# Reshaping a helical minibinder against a DMP19 family protein

The target is a DMP19 family protein from Actinomycetes.

Target sequence: MDIWQLYGAYASPESRRPLSDEQRQLLAVCDLRQEVNSGGFDSYLRFWGADTASDALAIVGGALGEPWRQVLVEALGIFGTANPSTADERADVLNGAAEADDVLGLLDDRFFELENSHDADVALGQLAETLSPWPGSHTASPKRRFWGRKSD

Starting binder: RRERFEERLIRIIERFHKIFPKHKKKLEEFLKNHPDGDFTPEDQEEFDSLVRKIENVVRAFERQLERHLEYEEEEEERERRRRR

A model of the two together, with the target as the first chain:
Amino acid sequence: MDIWQLYGAYASPESRRPLSDEQRQLLAVCDLRQEVNSGGFDSYLRFWGADTASDALAIVGGALGEPWRQVLVEALGIFGTANPSTADERADVLNGAAEADDVLGLLDDRFFELENSHDADVALGQLAETLSPWPGSHTASPKRRFWGRKSD
Amino acid sequence: RRERFEERLIRIIERFHKIFPKHKKKLEEFLKNHPDGDFTPEDQEEFDSLVRKIENVVRAFERQLERHLEYEEEEEERERRRRR
């Protein structure tokens, strides 16, 4: 199963509502990978990607291995006991943590080594097949939402 | 906070600019070590793998932008579906 084609069908929180817990957890790992690979843990923690961090934690170790889970645990450790629940709260903690940029940069490097040493696309695609069927899509999602473009 | 959509879009682009060089380091080192482009079959396999990893990172950035735009379009659609 092509994991990124599947992810495209369930990219919004609304589209994930009919999914099982494990299906949502799998997509949360995709949220993690998308944000970290493009903008690092800084982007993941500041934006809506980390809204699904608990779901990602629940499955990433089993899906990809314990080193993946440990990097995520350490990144979330930047928040200590504060446990910020919104993007604004997370941004406030990050802005107040003098060493956050350095710590997250090292974690980015560890994450990229894991991506280089492991084919996470294949592993997550295989897991997604074991979690079939996917509601609103058979095994691959139709793409293409014209939410801002009026239907022609 | 004013134009949250535009601020996030700009930051996504700025973060990609900062992160992308980290992904291409291995490819750059490989090319530096093979200046004549004389690849053994093993060199060709390594080159192809490094290029695929770069392609995957570019796709991650494209998906990030697309998701950000889709999120904004969903908010606009929700506002329009409010019945009068």
């Amino acid at each position: 199963m092509d994991i990124w084609q599947l992810y495209g069908a369930y990219a919004s929180p609304e589209s994930r509502r009919p999914l099982s817990d494990e299906q949502r957890q799998l997509l949360a790992v995709c949220d993690l990978r998308q944000e970290v690979n493009s903008g690092g843990f800084d982007s993941y923690l500041r934006f809506w990607g980390a809204d699904t961090a608990s779901d990602a934690l629940a499955i990433v170790g089993g899906a990809l291995g314990e080193p993946w889970r440990q990097v995520l645990v350490e990144a979330l450790g930047i928040f200590g006991t504060a446990n910020p629940s919104t993007a604004d709260e997370r941004a406030d903690v990050l802005n107040g943590a003098a060493e956050a940029d350095d710590v997250l940069g090292l974690l980015d490097d560890r994450f990229f080594e894991l991506e280089n040493s492991h084919d996470a696309d294949v592993a997550l695609g295989q897991l997604a097949e074991t979690l079939s069927p996917w509601p609103g899509s058979h095994t691959a999602s139709p793409k293409r939402r014209f939410w801002g473009r009026k239907s022609d | 906070r004013r134009e949250r959509f535009e601020e996030r879009l700009i930051r996504i682009i700025e973060r990609f600019h900062k992160i992308f060089p980290k992904h291409k380091k291995k490819l750059e080192e490989f090319l530096k070590n093979h200046p004549d482009g004389d690849f053994t079959p093993e060199d060709q396999e390594e080159f192809d793998s490094l290029v695929r990893k770069i392609e995957n990172v570019v796709r991650a950035f494209e998906r990030q932008l697309e998701r950000h735009l889709e999120y904004e379009e969903e908010e606009e659609e929700r506002e329009r579906r409010r019945r009068r």

All structures and effects described here come from computation, and none from experiment.

## The first helix and its neighbors

R1V+I12F+A60L is predicted to be severely deleterious. The model can no longer place the binder reliably. In the starting design, Arg1 has no lasting contact, Ile12 rests on the target's Phe47, and Ala60 grazes the target's Gln34, Asn37 and Ser38. Larger side chains at 12 and 60 may crowd the interface, but neither is tested alone.

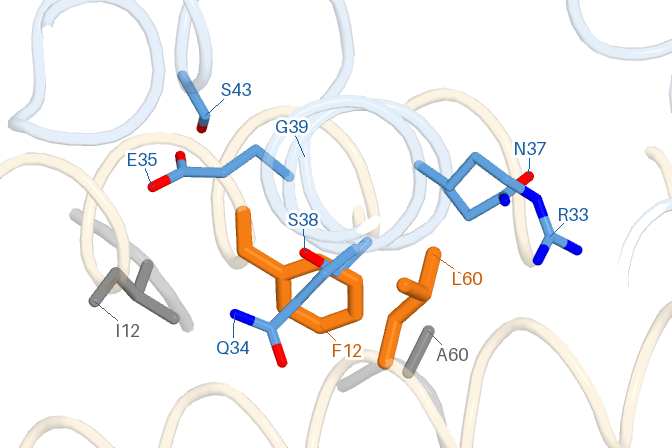
A60L and I12F laid onto the earlier pose near the target's Gln34, Asn37 and Ser38, with old side chains gray, new ones orange and target residues blue. Throughout, dashed lines are the polar contacts of just the one model drawn; a bond that most other predictions lack is treated as absent in the text.

With R15E+K22Y, predicted affinity falls sharply. The binder's Arg15 had hydrogen-bonded to the backbone of the target's Gly39 and formed a salt bridge with its Asp42, while Lys22 paired with the target's Asp109. No dependable complex emerges, plausibly because both positive charges leave an acidic surface and a negative one arrives.

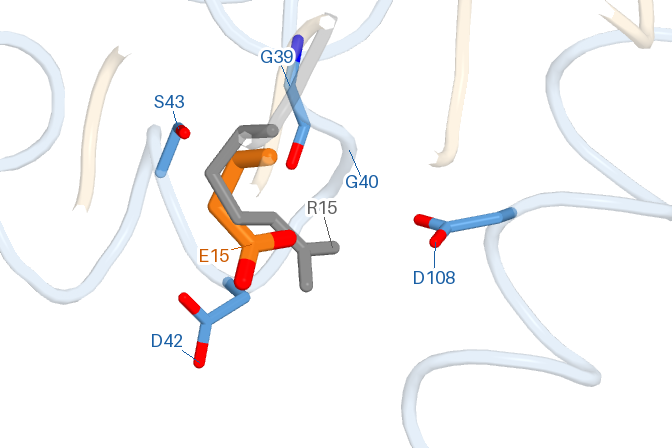
R15E beside the target's Gly39, Asp42 and Asp108.

R15K+A60E is also far less likely to bind, by the model. Its placement is again uncertain. Lysine keeps the charge at binder position 15 but lacks arginine's broad hydrogen-bonding head, and glutamate adds bulk and charge where Ala60 sat close to the target. Either could be responsible.

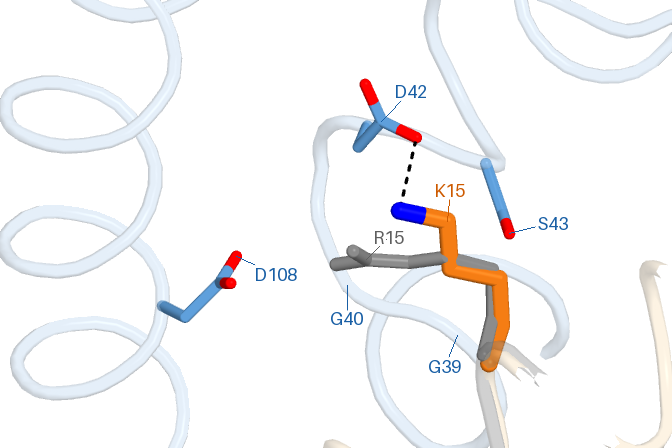
R15K with the target's Gly39, Asp42 and Asp108.

I19V+E73R is predicted to be beneficial, and becomes the current lead. The binder's Ile19 lay against the target's Ser38, Gly39, Gly40 and Phe112, whereas the shorter valine keeps Gly39 and Phe112. The binder's Lys22 gains a hydrogen bond to the target's Gly105 backbone, and Tyr71 meets the target's Trp48. Position 73 makes no lasting contact either way. Valine may let the helix settle better, though the added positive charge could also help.

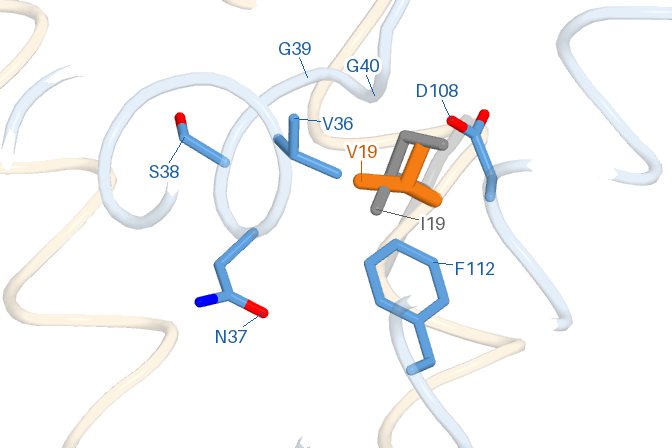
I19V facing the target's Ser38, Gly39, Gly40 and Phe112.

R8M+K22R is predicted to be very harmful. Binder position 8 moves from the target's Phe47 to Trp48. Arg22 keeps lysine's salt bridge to the target's Asp109 and its contact with Phe112, but loses the bond to Gly105. Shape may therefore matter here as well as charge, although Met8 could share the blame.

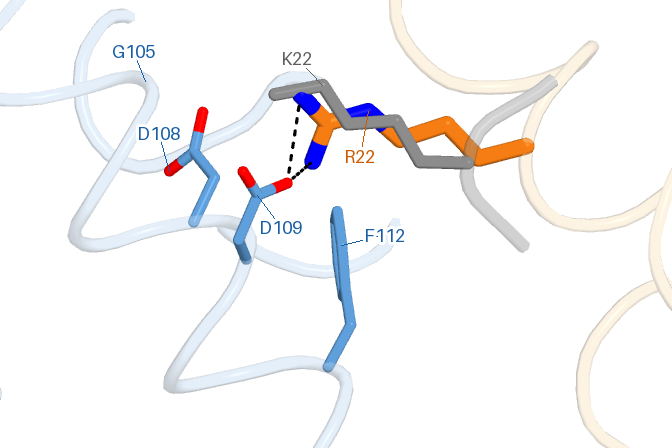
K22R near the target's Gly105, Asp109 and Phe112.

Predicted affinity falls with H23L+E62F. The binder's His23 hydrogen-bonded to the target's Asn37 backbone and leaned on Phe112. Leucine's side chain cannot make that bond and only brushes the ring. Phe62 loses glutamate's faint contact with the target's Arg145 and Trp147, and the binder repositions, with Arg11 giving up its salt bridge to the target's Asp42.

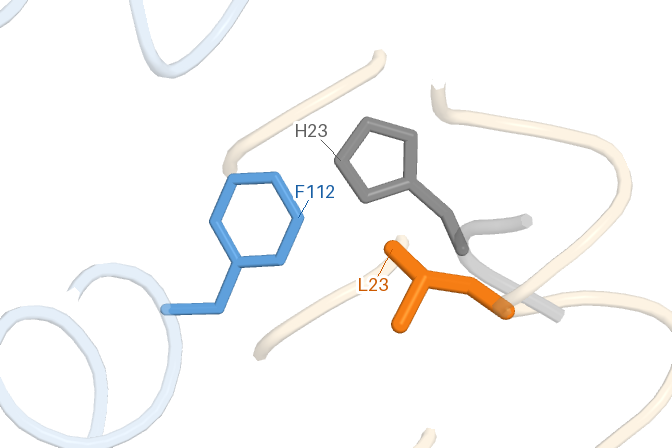
H23L beside the target's Phe112, with the old binder laid onto the new pose.

V19I+K22E+R59G is predicted to be highly damaging. The restored Ile19 touches the same target residues as valine, but Glu22 loses hold of the target's Gly105, Asp109 and Phe112, and the binder moves. Repulsion from Asp109 is a reasonable explanation. Position 59 has no lasting contact, though glycine could weaken the binder's second helix.

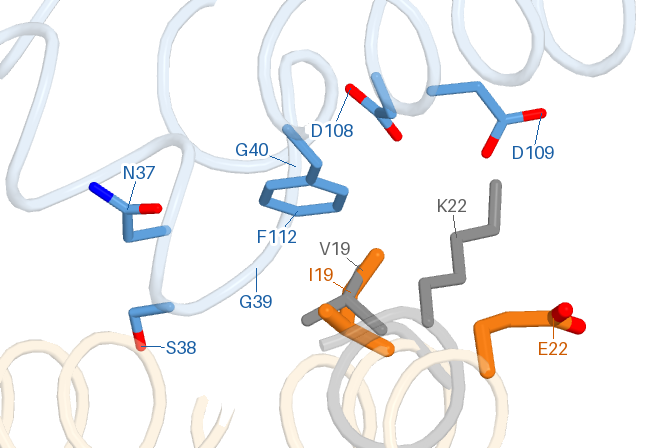
V19I and K22E near the target's Gly39, Asp109 and Phe112.

## Around the target's Tyr7 and Asp42

By the model, A60D+R67S+L69A is much less likely to bind. No reliable arrangement is found. Serine is probably too short for the hydrogen bond that the binder's Arg67 made to the target's Tyr7, and aspartate puts a charge at the close approach of Ala60. Leu69 had no persistent contact with the target.

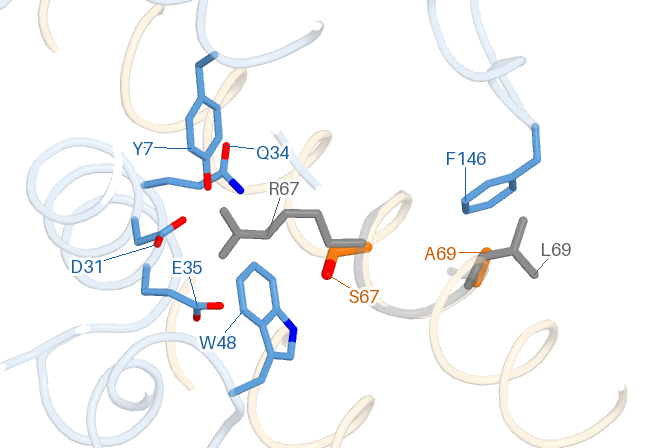
R67S and L69A laid onto the earlier pose, with the target's Tyr7, Asp31 and Trp48.

R11Y+R59S is predicted to be neutral, so the current lead stands. The binder's Arg11 formed a salt bridge with the target's Asp42 but sat near the like-charged Arg46. Tyrosine hydrogen-bonds to both and still lies against the target's Arg46 and Phe47, perhaps an even trade of attraction for relief from repulsion. Ser59 stays uninvolved.

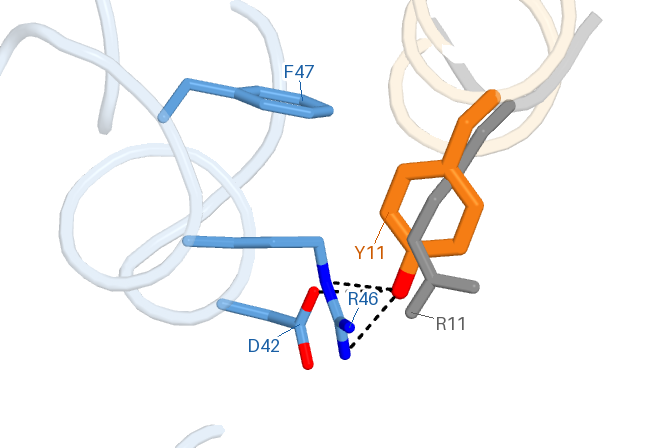
R11Y among the target's Asp42, Arg46 and Phe47.

R59V+R63K+Y71F is predicted to be deleterious. The binder's Arg63 lay against the target's Trp4 and hydrogen-bonded to Gln34, while lysine merely touches Gln34. Phe71 preserves tyrosine's contact with the target's Trp48, and Val59 engages nothing, making position 63 the likeliest cause.

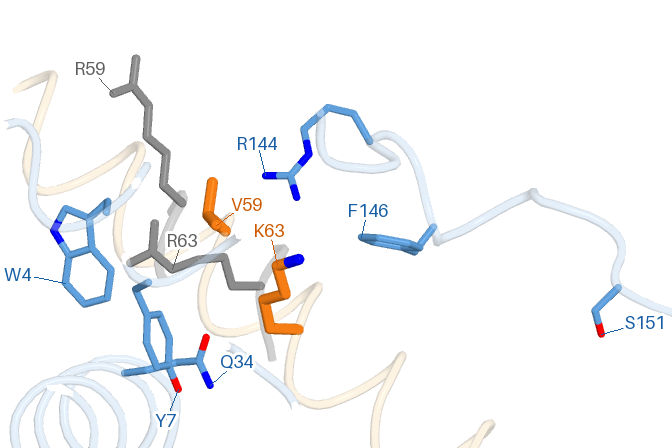
R63K and R59V near the target's Trp4, Tyr7 and Gln34.

R59S+E62K+E66A is predicted to be harmless, though no improvement. The binder's Glu62 and Glu66 only skimmed the target's tail around Arg145, and none of the new side chains holds on to the target. These positions seem to contribute little.

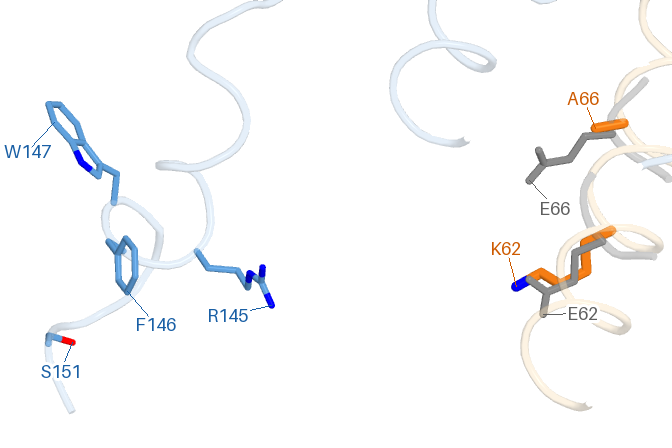
E62K and E66A near the target's Arg145, Phe146 and Trp147.

With R11D+K53T+R63M, predicted affinity falls. The binder's Asp11 loses the salt bridge to the target's Asp42, which it may instead repel. Thr53 loses lysine's hydrogen bond to the target's Asn116 backbone. Met63 contacts the target's Trp4, Tyr7 and Gln34 but gives up the hydrogen bond to Gln34. Each replacement removes a polar link, so blame cannot be assigned.

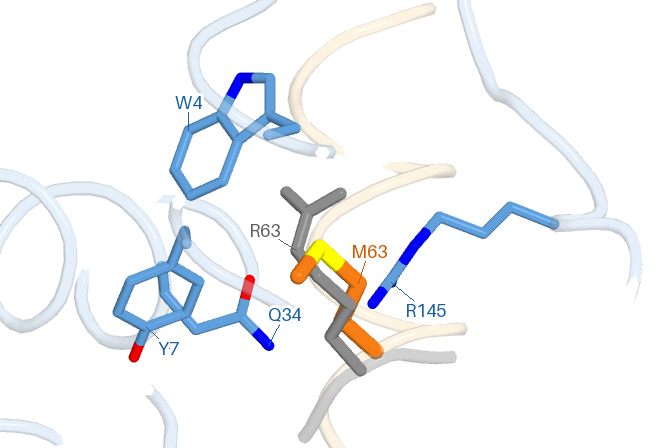
R63M beside the target's Trp4, Tyr7 and Gln34.

R11L+F61V is predicted to be harmful. The binder's Leu11 keeps contact with the target's Phe47 but loses Asp42 and Arg46, while Val61 sits more firmly against the target's Ser38 than phenylalanine did. Together with the tolerated tyrosine, this suggests that position 11 needs a polar tip as well as hydrophobic bulk.

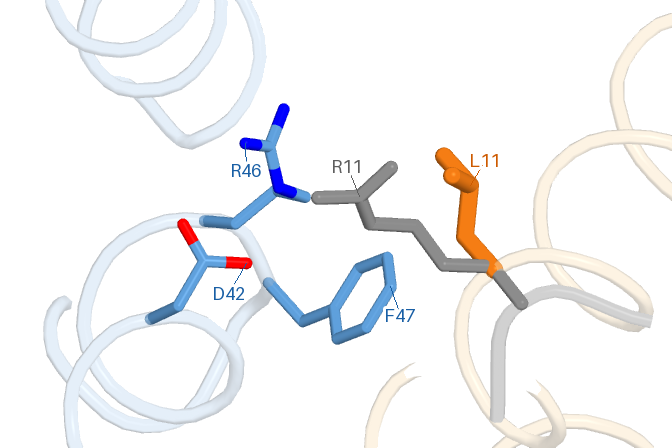
R11L with the target's Asp42, Arg46 and Phe47.

## From the target's Ser38 to the Asn116 region

R8T+R11Y+K53N is predicted to be advantageous, and takes over as the current lead. The binder's Thr8 releases the target's Phe47. Tyr11 replaces arginine's salt bridge with hydrogen bonds to the target's Asp42 and Ser43 backbone, and still rests on Arg46. Where Lys53 bonded to the target's Asn116 backbone, Asn53 bonds to Asn116 and the Phe112 backbone and lies against Glu115.

The binder's Ser49 and Arg52 also gain bonds to the target's backbone here, though Arg15 loses its salt bridges. Since R11Y was neutral alongside R59S, the network around Asn53 is an appealing explanation, but no design isolates it.

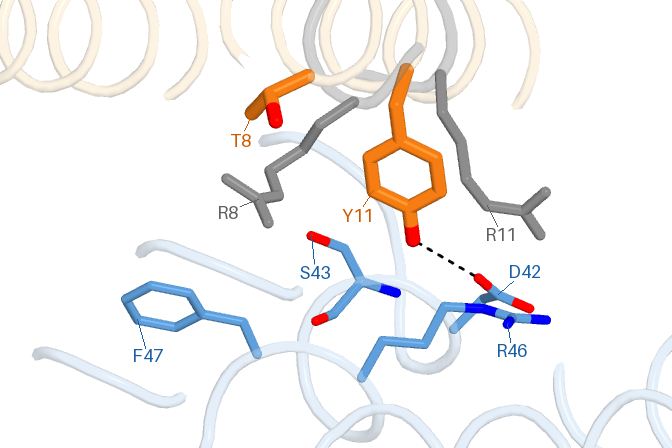
R11Y and R8T near the target's Asp42, Ser43, Arg46 and Phe47.

Predicted affinity drops steeply with S49Y+R63I. The binder's Tyr49 still touches the target's Asn116 but loses serine's backbone bond, and neighboring Asn53 lets go of the target's Phe112 and Glu115. Ile63, like methionine earlier, reaches the target's Tyr7 but cannot hydrogen-bond to Gln34. Extra hydrophobic contact seems a poor substitute for these bonds.

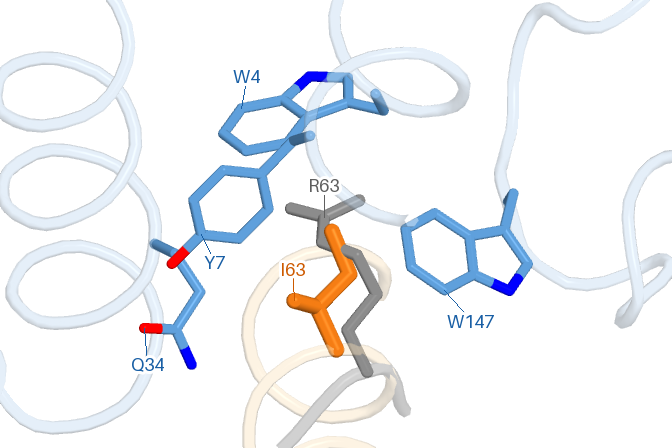
R63I against the target's Trp4, Tyr7 and Gln34.

F16H+S49D+V57S is less likely to bind, by the model. The binder's His16 and Ser57 turn glancing contacts into hydrogen bonds with the backbone of the target's Ser38 and Asn37, respectively. Asp49, however, loses serine's bond to the target's Asn116 backbone, as expected of a carboxylate that cannot donate hydrogen bonds.

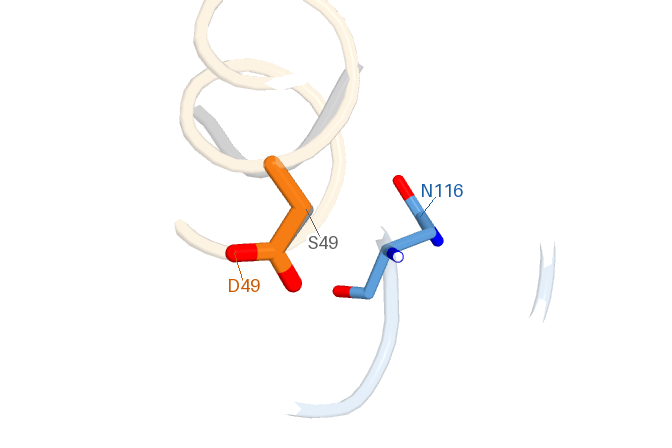
S49D beside the target's Asn116.

R15M+L50E is predicted to be damaging. The binder's Met15 still touches the target's Gly39 but loses arginine's hydrogen bond there and its contact with Asp42. Position 50 bonds to the target's Asn116 through its own backbone, which glutamate preserves. That points toward position 15, although losing leucine could also loosen the binder's fold.

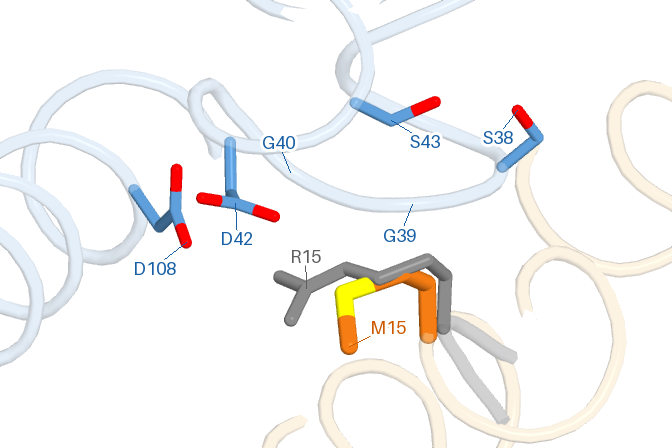
R15M near the target's Gly39, Gly40 and Asp42.

F16H+V57S is predicted to be tolerated, without a gain, and the current lead stays. Both new bonds to the target's Ser38 and Asn37 return, while the binder's Tyr11 trades the target's Ser43 for a bond to Arg46. Extra hydrogen bonds evidently need not help. Because this pair is neutral, the earlier three-replacement loss points to S49D.

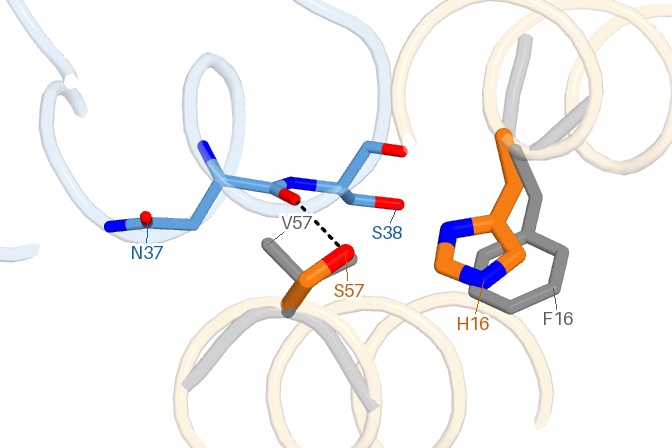
F16H and V57S facing the target's Asn37 and Ser38.

R52G+F61H is predicted to be strongly deleterious. The binder's Arg52 had bonded to the backbone of the target's Glu115 and Asn116 and lain against Asp119. Glycine keeps none of this and may destabilize the helix. His61 gains a bond to the target's Ser38 backbone, which phenylalanine only grazed, but the binder's Tyr11 loses its bonds to the target's Asp42 and Ser43.

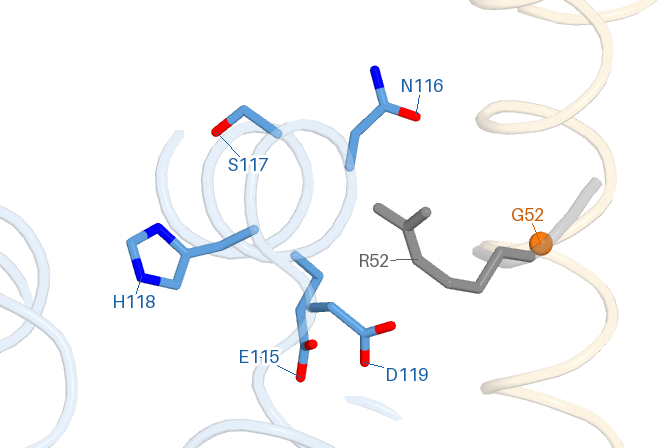
R52G near the target's Glu115, Asn116 and Asp119.

## The complete interface

The best design carries R8T+R11Y+I19V+K53N+E73R. It has a confidently modelled interface and is predicted to bind far better than the starting design.

Final binder: RRERFEETLIYIIERFHKVFPKHKKKLEEFLKNHPDGDFTPEDQEEFDSLVRNIENVVRAFERQLERHLEYEREEEERERRRRR

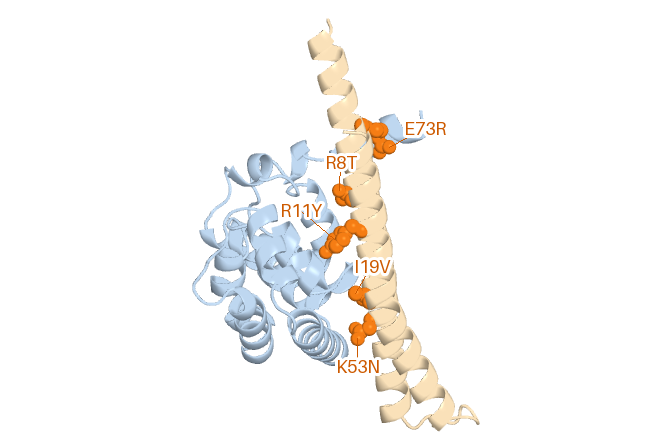
The final complex, with the target pale blue, the binder pale orange and side chains that differ from the start as orange spheres.

## What this target wants

On the binder's first helix, the predictions favor a long, polar-tipped side chain at 11, such as tyrosine, for the target's Asp42, and arginine at 15 for the target's Gly39 backbone. Around the target's Phe112, they favor compact valine at 19, histidine at 23, and lysine at 22 to reach Gly105 and Asp109.

On the second helix, they favor hydrogen-bond donors, namely Ser49, Arg52 and Asn53, facing the target's backbone from Phe112 to Asn116. Further along, they favor small Ala60, Arg63 for the target's Trp4 and Gln34, and Arg67 for its Tyr7. Binder positions 59, 62 and 66 appear more forgiving.

Most of these preferences are inferred from combined replacements. With that caution, the predictions argue against acids at 11, 15, 22 and 49, anything larger than alanine at 60, glycine in the second helix, and trading the hydrogen bonds at 15, 23 or 63 for purely hydrophobic contact.